Student: The target is guanylate kinase from Planctomycetota: MPENANKKGNLVVISGPSGVGKSTICKEIVDRTDAFLSVSATTRSRGEGEVEGKNYYFLSRSEFEKKIQAGEFLEYAEVFGNLYGTPWGPVEKALDEGKTVLLEIDVQGGQKAKKLFKDAIMVFILPPKESELEKRMHGRARGEDRTSAEKRLQSAGNEIAQAWQSYDHMVINDDLEEAVTEIISIIEGKSGE

The starting minibinder is: SRLRRMKRLYEYFKGFGEEMEEIFLDLLESGELTEDDYEAYRKFMNVYAVIEERYRRLERKYR

Predicted structure:
Amino acid sequence: MPENANKKGNLVVISGPSGVGKSTICKEIVDRTDAFLSVSATTRSRGEGEVEGKNYYFLSRSEFEKKIQAGEFLEYAEVFGNLYGTPWGPVEKALDEGKTVLLEIDVQGGQKAKKLFKDAIMVFILPPKESELEKRMHGRARGEDRTSAEKRLQSAGNEIAQAWQSYDHMVINDDLEEAVTEIISIIEGKSGE
Amino acid sequence: SRLRRMKRLYEYFKGFGEEMEEIFLDLLESGELTEDDYEAYRKFMNVYAVIEERYRRLERKYR
Repeated sequence: MPENANKKGNLVVISGPSGVGKSTICKEIVDRTDAFLSVSATTRSRGEGEVEGKNYYFLSRSEFEKKIQAGEFLEYAEVFGNLYGTPWGPVEKALDEGKTVLLEIDVQGGQKAKKLFKDAIMVFILPPKESELEKRMHGRARGEDRTSAEKRLQSAGNEIAQAWQSYDHMVINDDLEEAVTEIISIIEGKSGE
Repeated sequence: SRLRRMKRLYEYFKGFGEEMEEIFLDLLESGELTEDDYEAYRKFMNVYAVIEERYRRLERKYR
């Protein structure tokens, strides 16, 4: 586990519901700062269009479990029969170099990271408000639109409400530029103006 | 500012709460509300109440 109480860099956790724009926001932060985006490891099979070492490090379960035993993960969890974890080595290296390290992970992973790094900056991305058209579709159709509405309700209770309890900053992604600017300001300590 | 950020957050959760109530009532009226749906709604509405209270306290302090 990390022992460096005087680390030079900042650990930043970015979480949010599926489809909220987390990956795009993280990419913009990386493009505009010297931030390092951590790449997670997983035992899930690589999907079409995914790239080894960019989306994930795709490991066999045996390889992943060996890395667990060797203490190579900052945090890990099993989700729907697959393991996901944050490789510690690259994170430690980037922190030692004084960089901001971004972890794009779920709320549970973020909470584990916070226990290890009490100074971690915890950011939760809130989705934009639904348009009036989208709202009307929830009440008029079954099938995919009703399924989407139910998923939004589940996300509200199981992700957003949970994040409120443990995340320091809630950032609304109505406008990508504004969201990115707000997060960079949080990272740099320019809050409360 | 703190007040401006909290006001933005409160207004977001107020609007989101209206959406959640609409979804909740639609599912209830159609007979499709599951126990998991009900619990998700309850959890969210509890947090909304906390957010509203924090905004009102901050508003009184700085206005």

Tutor: None of these binders has been made or tested, so structures and binding effects alike are predictions.

Student: The first mutant changes the binder's methionine 20 to phenylalanine and leucine 27 to threonine. Is it stronger, weaker or unchanged?

Tutor: Much weaker, by prediction, with no reliable bound structure. In the binder's first helix, Met20 rests against target Leu153 and Ala156, and Leu27 against target Arg146. A rigid ring may not fit where flexible methionine does, and threonine has less reach than leucine, but either edit could be responsible.

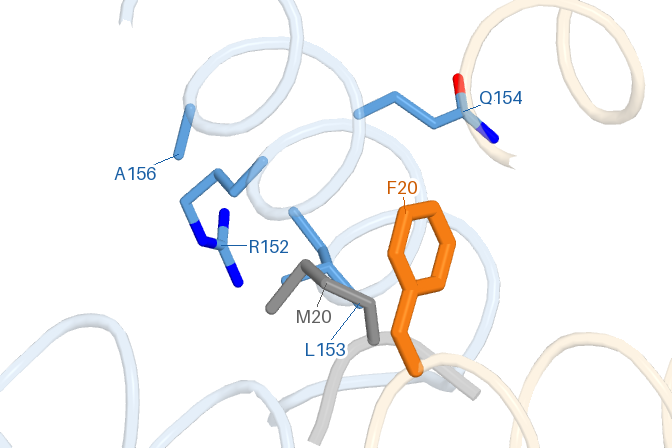
Methionine 20 to phenylalanine near target Leu153 and Ala156, with the old side chain gray, the new one orange and target residues blue. The close-ups each come from a single predicted structure, whose polar contacts are dashed; the description keeps to bonds found in a majority of the models.

Student: Are tyrosine 12 to alanine and glutamate 32 to proline favourable together?

Tutor: Strongly unfavourable, the model says, and it cannot place the binder confidently. Binder Tyr12 lies against target Leu126, Pro127, Lys129 and Ile172 and hydrogen-bonds to Pro127's backbone. Alanine removes that ring, plausibly a serious loss. Proline also removes the binder loop's salt bridge to target Arg146, so the effects are entangled.

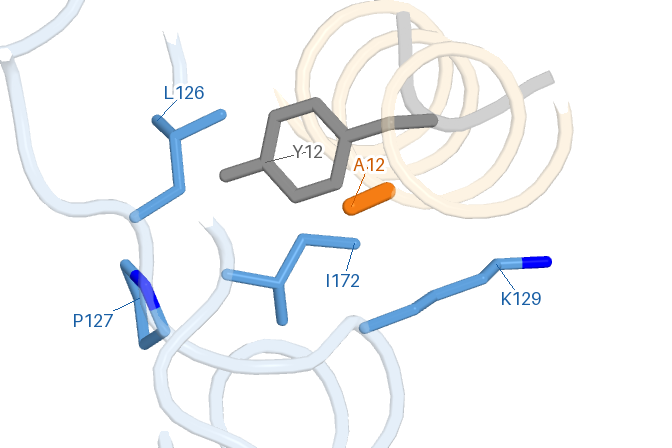
Tyrosine 12 to alanine beside target Leu126, Pro127, Lys129 and Ile172.

Student: Does binding survive lysine 43 to tryptophan with phenylalanine 44 to isoleucine?

Tutor: No, predicted binding weakens sharply. In the binder's second helix, Lys43 lies over target Gly157 and hydrogen-bonds to Asn158, while Phe44 covers target Ala156. Such small target residues leave a shallow surface that may suit a flat ring better than branched isoleucine, though the bulky tryptophan could also interfere. No dependable pose emerges to settle it.

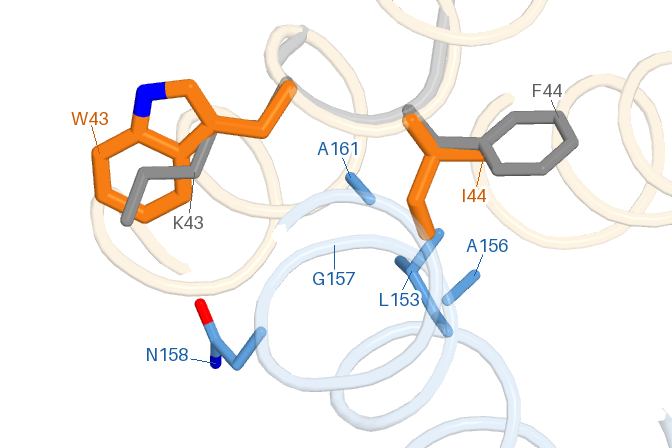
Lysine 43 to tryptophan and phenylalanine 44 to isoleucine, overlaid on the earlier pose near target Ala156, Gly157 and Asn158.

Student: Would leucine 27 to aspartate with tyrosine 41 to isoleucine help or hurt?

Tutor: Hurt badly, in the model, leaving the binder's placement uncertain. Aspartate might seem a natural partner for target Arg146, but it gives up leucine's hydrophobic packing there. Meanwhile, the binder's second helix loses the Tyr41 ring that touches target Leu153. Either loss could matter.

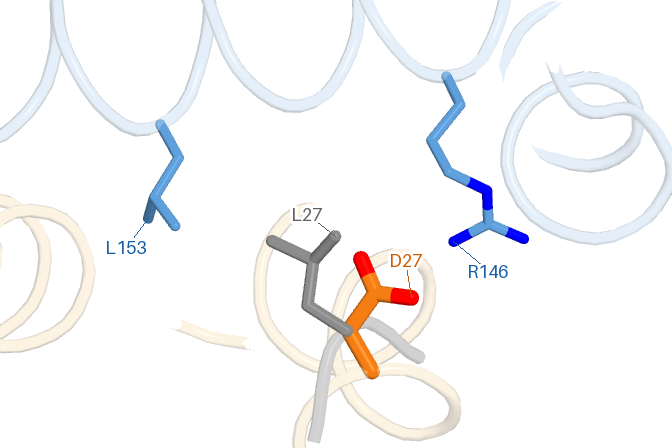
Leucine 27 to aspartate, overlaid on the earlier pose near target Arg146 and Leu153.

Student: Is a mutant with arginine 5 to leucine and arginine 8 to valine predicted to bind more strongly?

Tutor: No, it appears far weaker, without a convincing complex. Near the binder's N-terminus, Arg5 only grazes target Gly192, while Arg8 forms a salt bridge with target Glu182. Two hydrophobic replacements change this end of the helix considerably, but the contacts don't establish which edit matters.

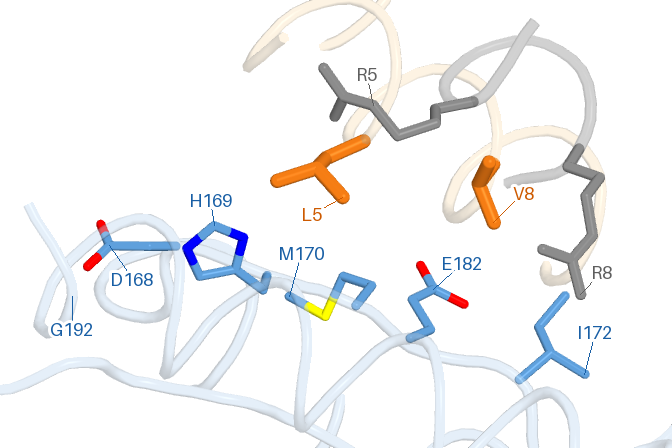
Arginine 5 to leucine and arginine 8 to valine near target Ile172, Glu182 and Gly192.

Student: Does arginine 8 to tyrosine with aspartate 26 to glutamate gain or lose affinity?

Tutor: It loses a great deal of predicted affinity, and no trustworthy pose remains. Tyrosine cannot keep the salt bridge to target Glu182, and its ring may fit poorly there. Binder Asp26 only brushes target Arg146, yet even its conservative edit can't be cleared of blame.

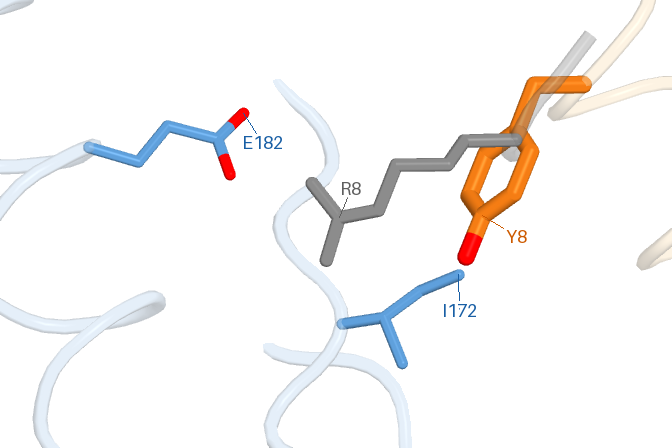
Arginine 8 to tyrosine beside target Ile172 and Glu182.

Student: Where do glutamate 32 to aspartate and phenylalanine 44 to isoleucine fall: stronger, weaker or unchanged?

Tutor: Far weaker in the prediction, again with no settled placement. Aspartate keeps the loop's charge but shortens its reach toward target Arg146, and isoleucine removes the ring over target Ala156. Both mutants carrying Ile44 fare badly, which casts suspicion on it without isolating it.

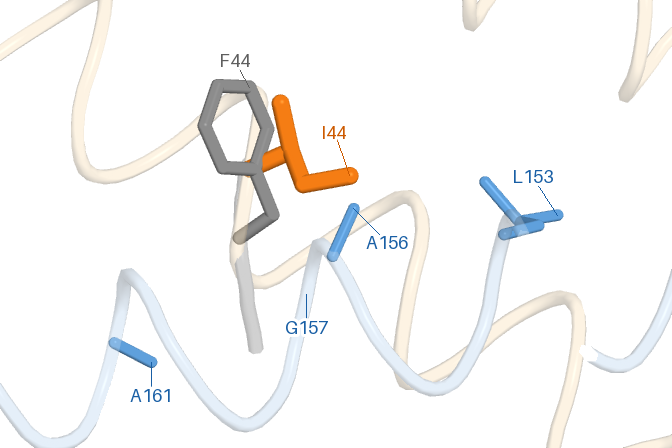
Phenylalanine 44 to isoleucine near target Leu153, Ala156 and Gly157.

Student: Is glutamate 32 to serine with valine 50 to aspartate favourable or unfavourable?

Tutor: Favourable, as computed, and this mutant becomes the incumbent. Binder Ser32 only grazes target Arg146, so the salt bridge is dispensable here. In the second helix, Val50's packing against target Trp164 gives way to a hydrogen bond from Asp50. Tryptophan's ring NH suits a carboxylate partner, which may explain the gain, though the edits share the credit.

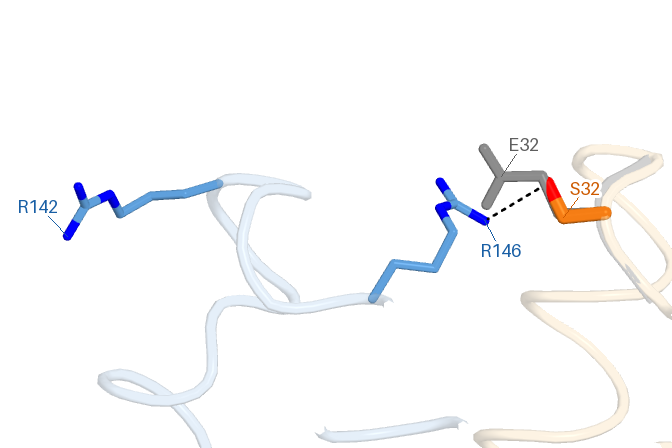
Glutamate 32 to serine near target Arg142 and Arg146.

Student: Does binding stay intact with glycine 15 to alanine and isoleucine 51 to valine?

Tutor: Yes, and it is predicted to improve, so both edits join the incumbent. Binder Gly15 has no steady contact, whereas alanine lightly touches target Lys129 and may stabilize the first helix. Val51 keeps Ile51's packing on target Trp164. Elsewhere, binder Phe16 gains target Arg152 and binder Phe13 loses target Leu126. Neither edit can claim the improvement alone.

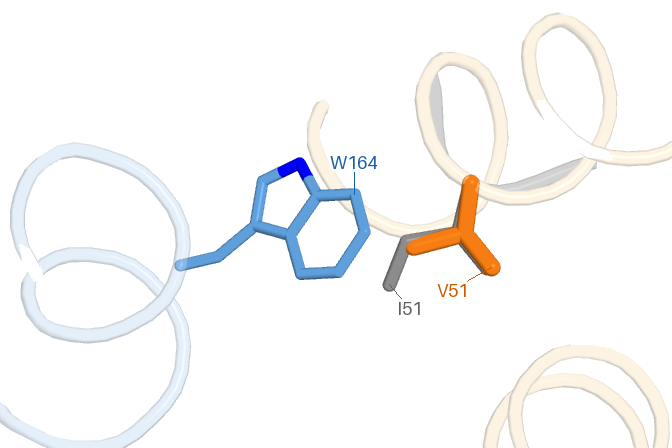
Isoleucine 51 to valine beside target Trp164.

Student: Would arginine 8 to glutamine with leucine 27 to tryptophan help the interaction?

Tutor: It hurts the modelled interaction severely. In the incumbent, Arg8 touches target Ile172 and pairs with Asp174, while glutamine merely skims Ile172. At position 27, tryptophan leaves target Arg146 for Glu150, Lys151 and Gln154. The binder shifts, and its Phe16, Glu19 and Met20 all lose target Arg152. The large ring may be finding new contacts at the expense of the overall fit.

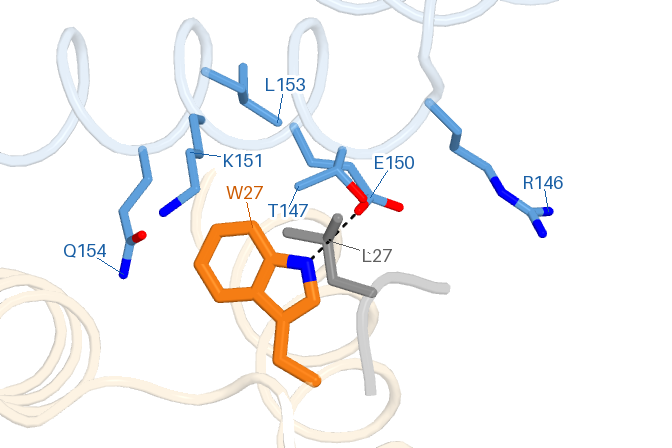
Leucine 27 to tryptophan near target Arg146, Glu150, Lys151 and Gln154.

Student: Is tyrosine 12 to tryptophan predicted to bind more strongly?

Tutor: Yes, it appears stronger and becomes the incumbent. Binder Trp12 keeps tyrosine's contacts with target Leu126, Pro127 and Ile172, including the backbone hydrogen bond, and also reaches Ile160. The larger ring probably fills this hydrophobic patch better, although binder Phe16 loses its contact with target Arg152.

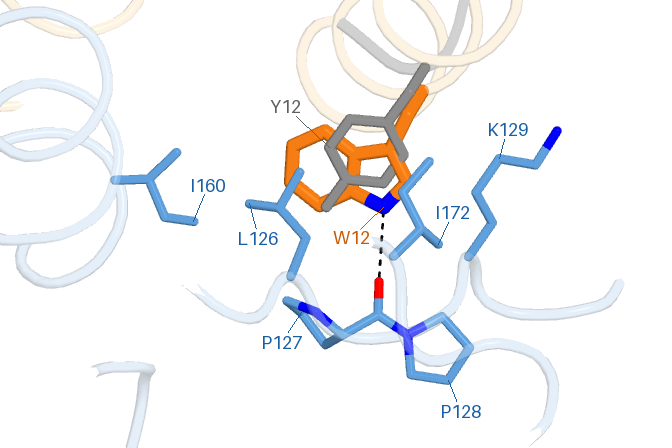
Tyrosine 12 to tryptophan among target Leu126, Pro127, Ile160 and Ile172.

Student: Does arginine 54 to lysine gain or lose affinity?

Tutor: Neither; predicted affinity is conserved and the incumbent stays. Late in the binder's second helix, both long, positive side chains lie against target Trp164, so arginine's particular head group seems unnecessary.

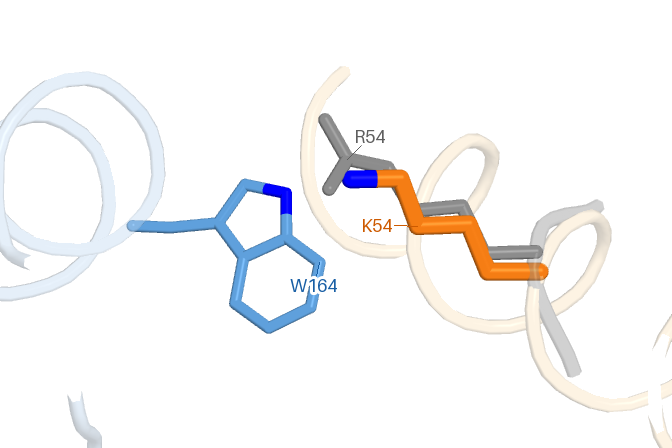
Arginine 54 to lysine beside target Trp164.

Student: Is phenylalanine 13 to proline stronger, weaker or no different?

Tutor: Much weaker, by prediction, with no credible docked structure. The incumbent's Phe13 nestles against target Ile160 and Trp164. Proline removes that ring and lacks the backbone NH a helix needs, so it probably disturbs neighbouring binder Trp12 too.

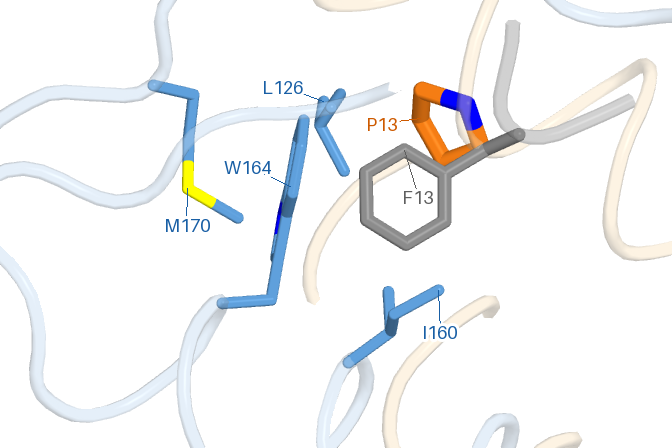
Phenylalanine 13 to proline near target Leu126, Ile160, Trp164 and Met170.

Student: Is asparagine 46 to alanine favourable?

Tutor: It looks neutral in the model and isn't carried forward. Neither side chain at this position in the binder's second helix makes steady contact with the target, which likely explains the indifference.

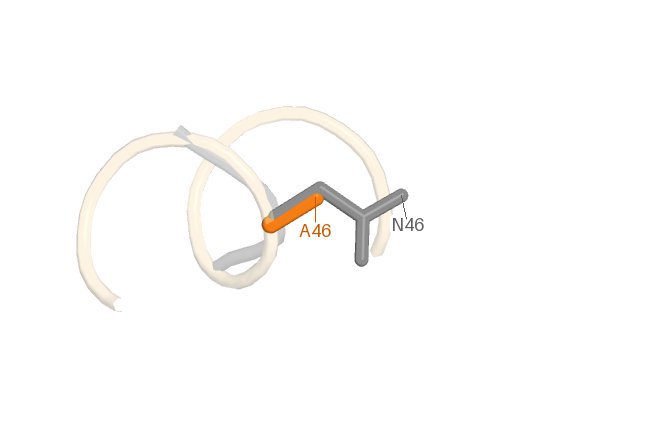
Asparagine 46 to alanine, with no target residue close enough to draw.

Student: Does binding survive alanine 40 to leucine?

Tutor: No, it is predicted to weaken greatly. Ala40, in the binder's second helix, sits against target Leu153 and Gln154. Leucine keeps Gln154 but trades Leu153 for Asn158. Despite some gains along that helix, binder Glu19, Met20 and Ile23 lose target Arg152, Ala156 and Ala149, respectively. The extra bulk seems to lever the first helix out of place.

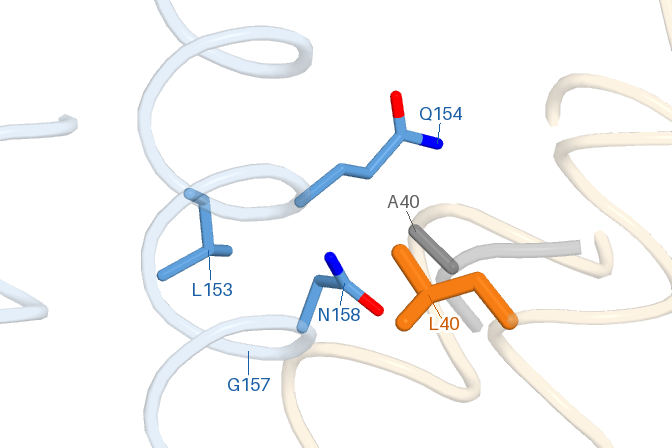
Alanine 40 to leucine near target Leu153, Gln154 and Asn158.

Student: Would arginine 54 to histidine help or hurt?

Tutor: Neither, really, as computed, so the incumbent stands. Histidine also lies against target Trp164, and binder Phe13 picks up target Met170 without evident benefit. Position 54 seems to accept varied side chains.

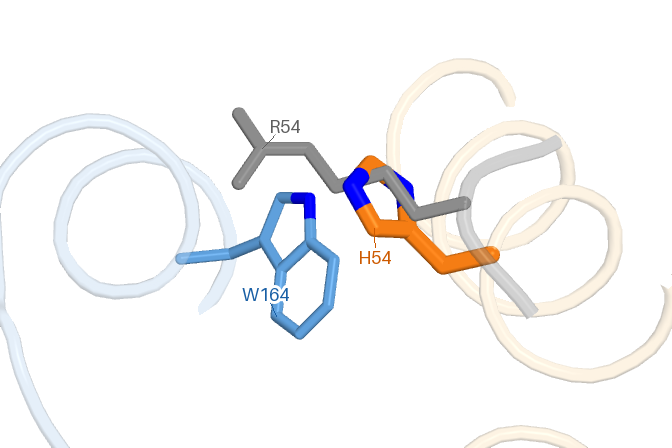
Arginine 54 to histidine beside target Trp164.

Student: Is arginine 8 to isoleucine expected to bind more strongly?

Tutor: No, it appears comparable, and the incumbent keeps arginine. Isoleucine loses the salt bridge to target Asp174 and hardly touches Ile172, so that bridge looks optional. This points toward Trp27 as the trouble in the mutant that also carries Gln8, though glutamine isn't tried alone.

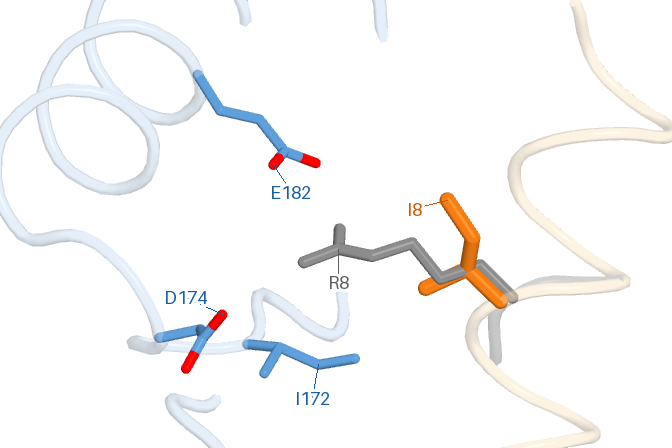
Arginine 8 to isoleucine near target Ile172, Asp174 and Glu182.

Student: Does isoleucine 23 to aspartate with phenylalanine 44 to leucine gain or lose affinity?

Tutor: It loses heavily in predicted affinity. Ile23, in the binder's first helix, packs against target Ala149, Arg152 and Leu153. Aspartate forms salt bridges with Arg142 and Arg152 but gives up Leu153, and binder Glu19 loses its own bridge to Arg152. At position 44, leucine touches target Gly157 instead of Ala156, which binder Met20 also loses. The new charge pairs apparently cannot repay the lost packing, whichever edit matters more.

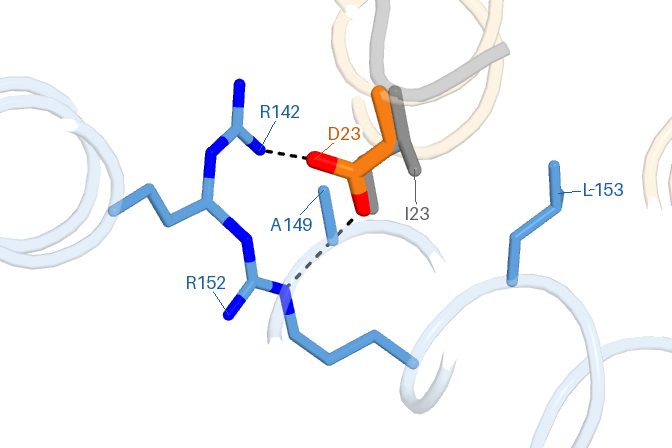
Isoleucine 23 to aspartate near target Arg142, Ala149, Arg152 and Leu153.

Student: Which design is best overall?

Tutor: The incumbent carrying Trp12, Ala15, Ser32, Asp50 and Val51, predicted to bind far better than the start, with a confidently modelled interface: SRLRRMKRLYEWFKAFGEEMEEIFLDLLESGSLTEDDYEAYRKFMNVYADVEERYRRLERKYR

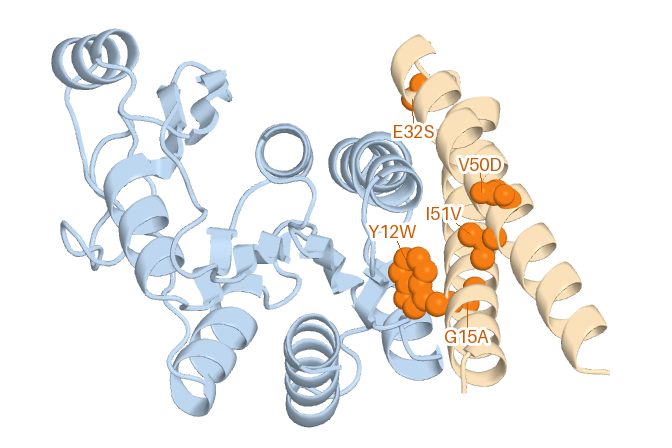
The whole final complex, with the target pale blue, the binder pale orange and side chains that differ from the start as orange spheres.

Student: What does this target want from a binder?

Tutor: The predictions favour close hydrophobic packing from both helices. The clearest preference is tryptophan at binder position 12, against target Leu126, Pro127, Ile160 and Ile172, with binder Phe13 and Phe16 also covering Ile160. Around target Leu153 and Ala156, they favour a small residue at binder position 40 and keeping Met20, Ile23, Tyr41 and Phe44, along with Leu27 against target Arg146, although the evidence for those five comes from paired edits.

Target Trp164 appears to suit hydrophobic neighbours at binder positions 9, 47 and 51 and a hydrogen-bond acceptor at 50. Alanine at 15 and serine at 32 belong to improved pairs, while positions 8, 46 and 54 tolerate the single edits tried. The predictions argue against proline in the first helix, extra bulk at 40 and probably 27, and trading hydrophobic packing for charge.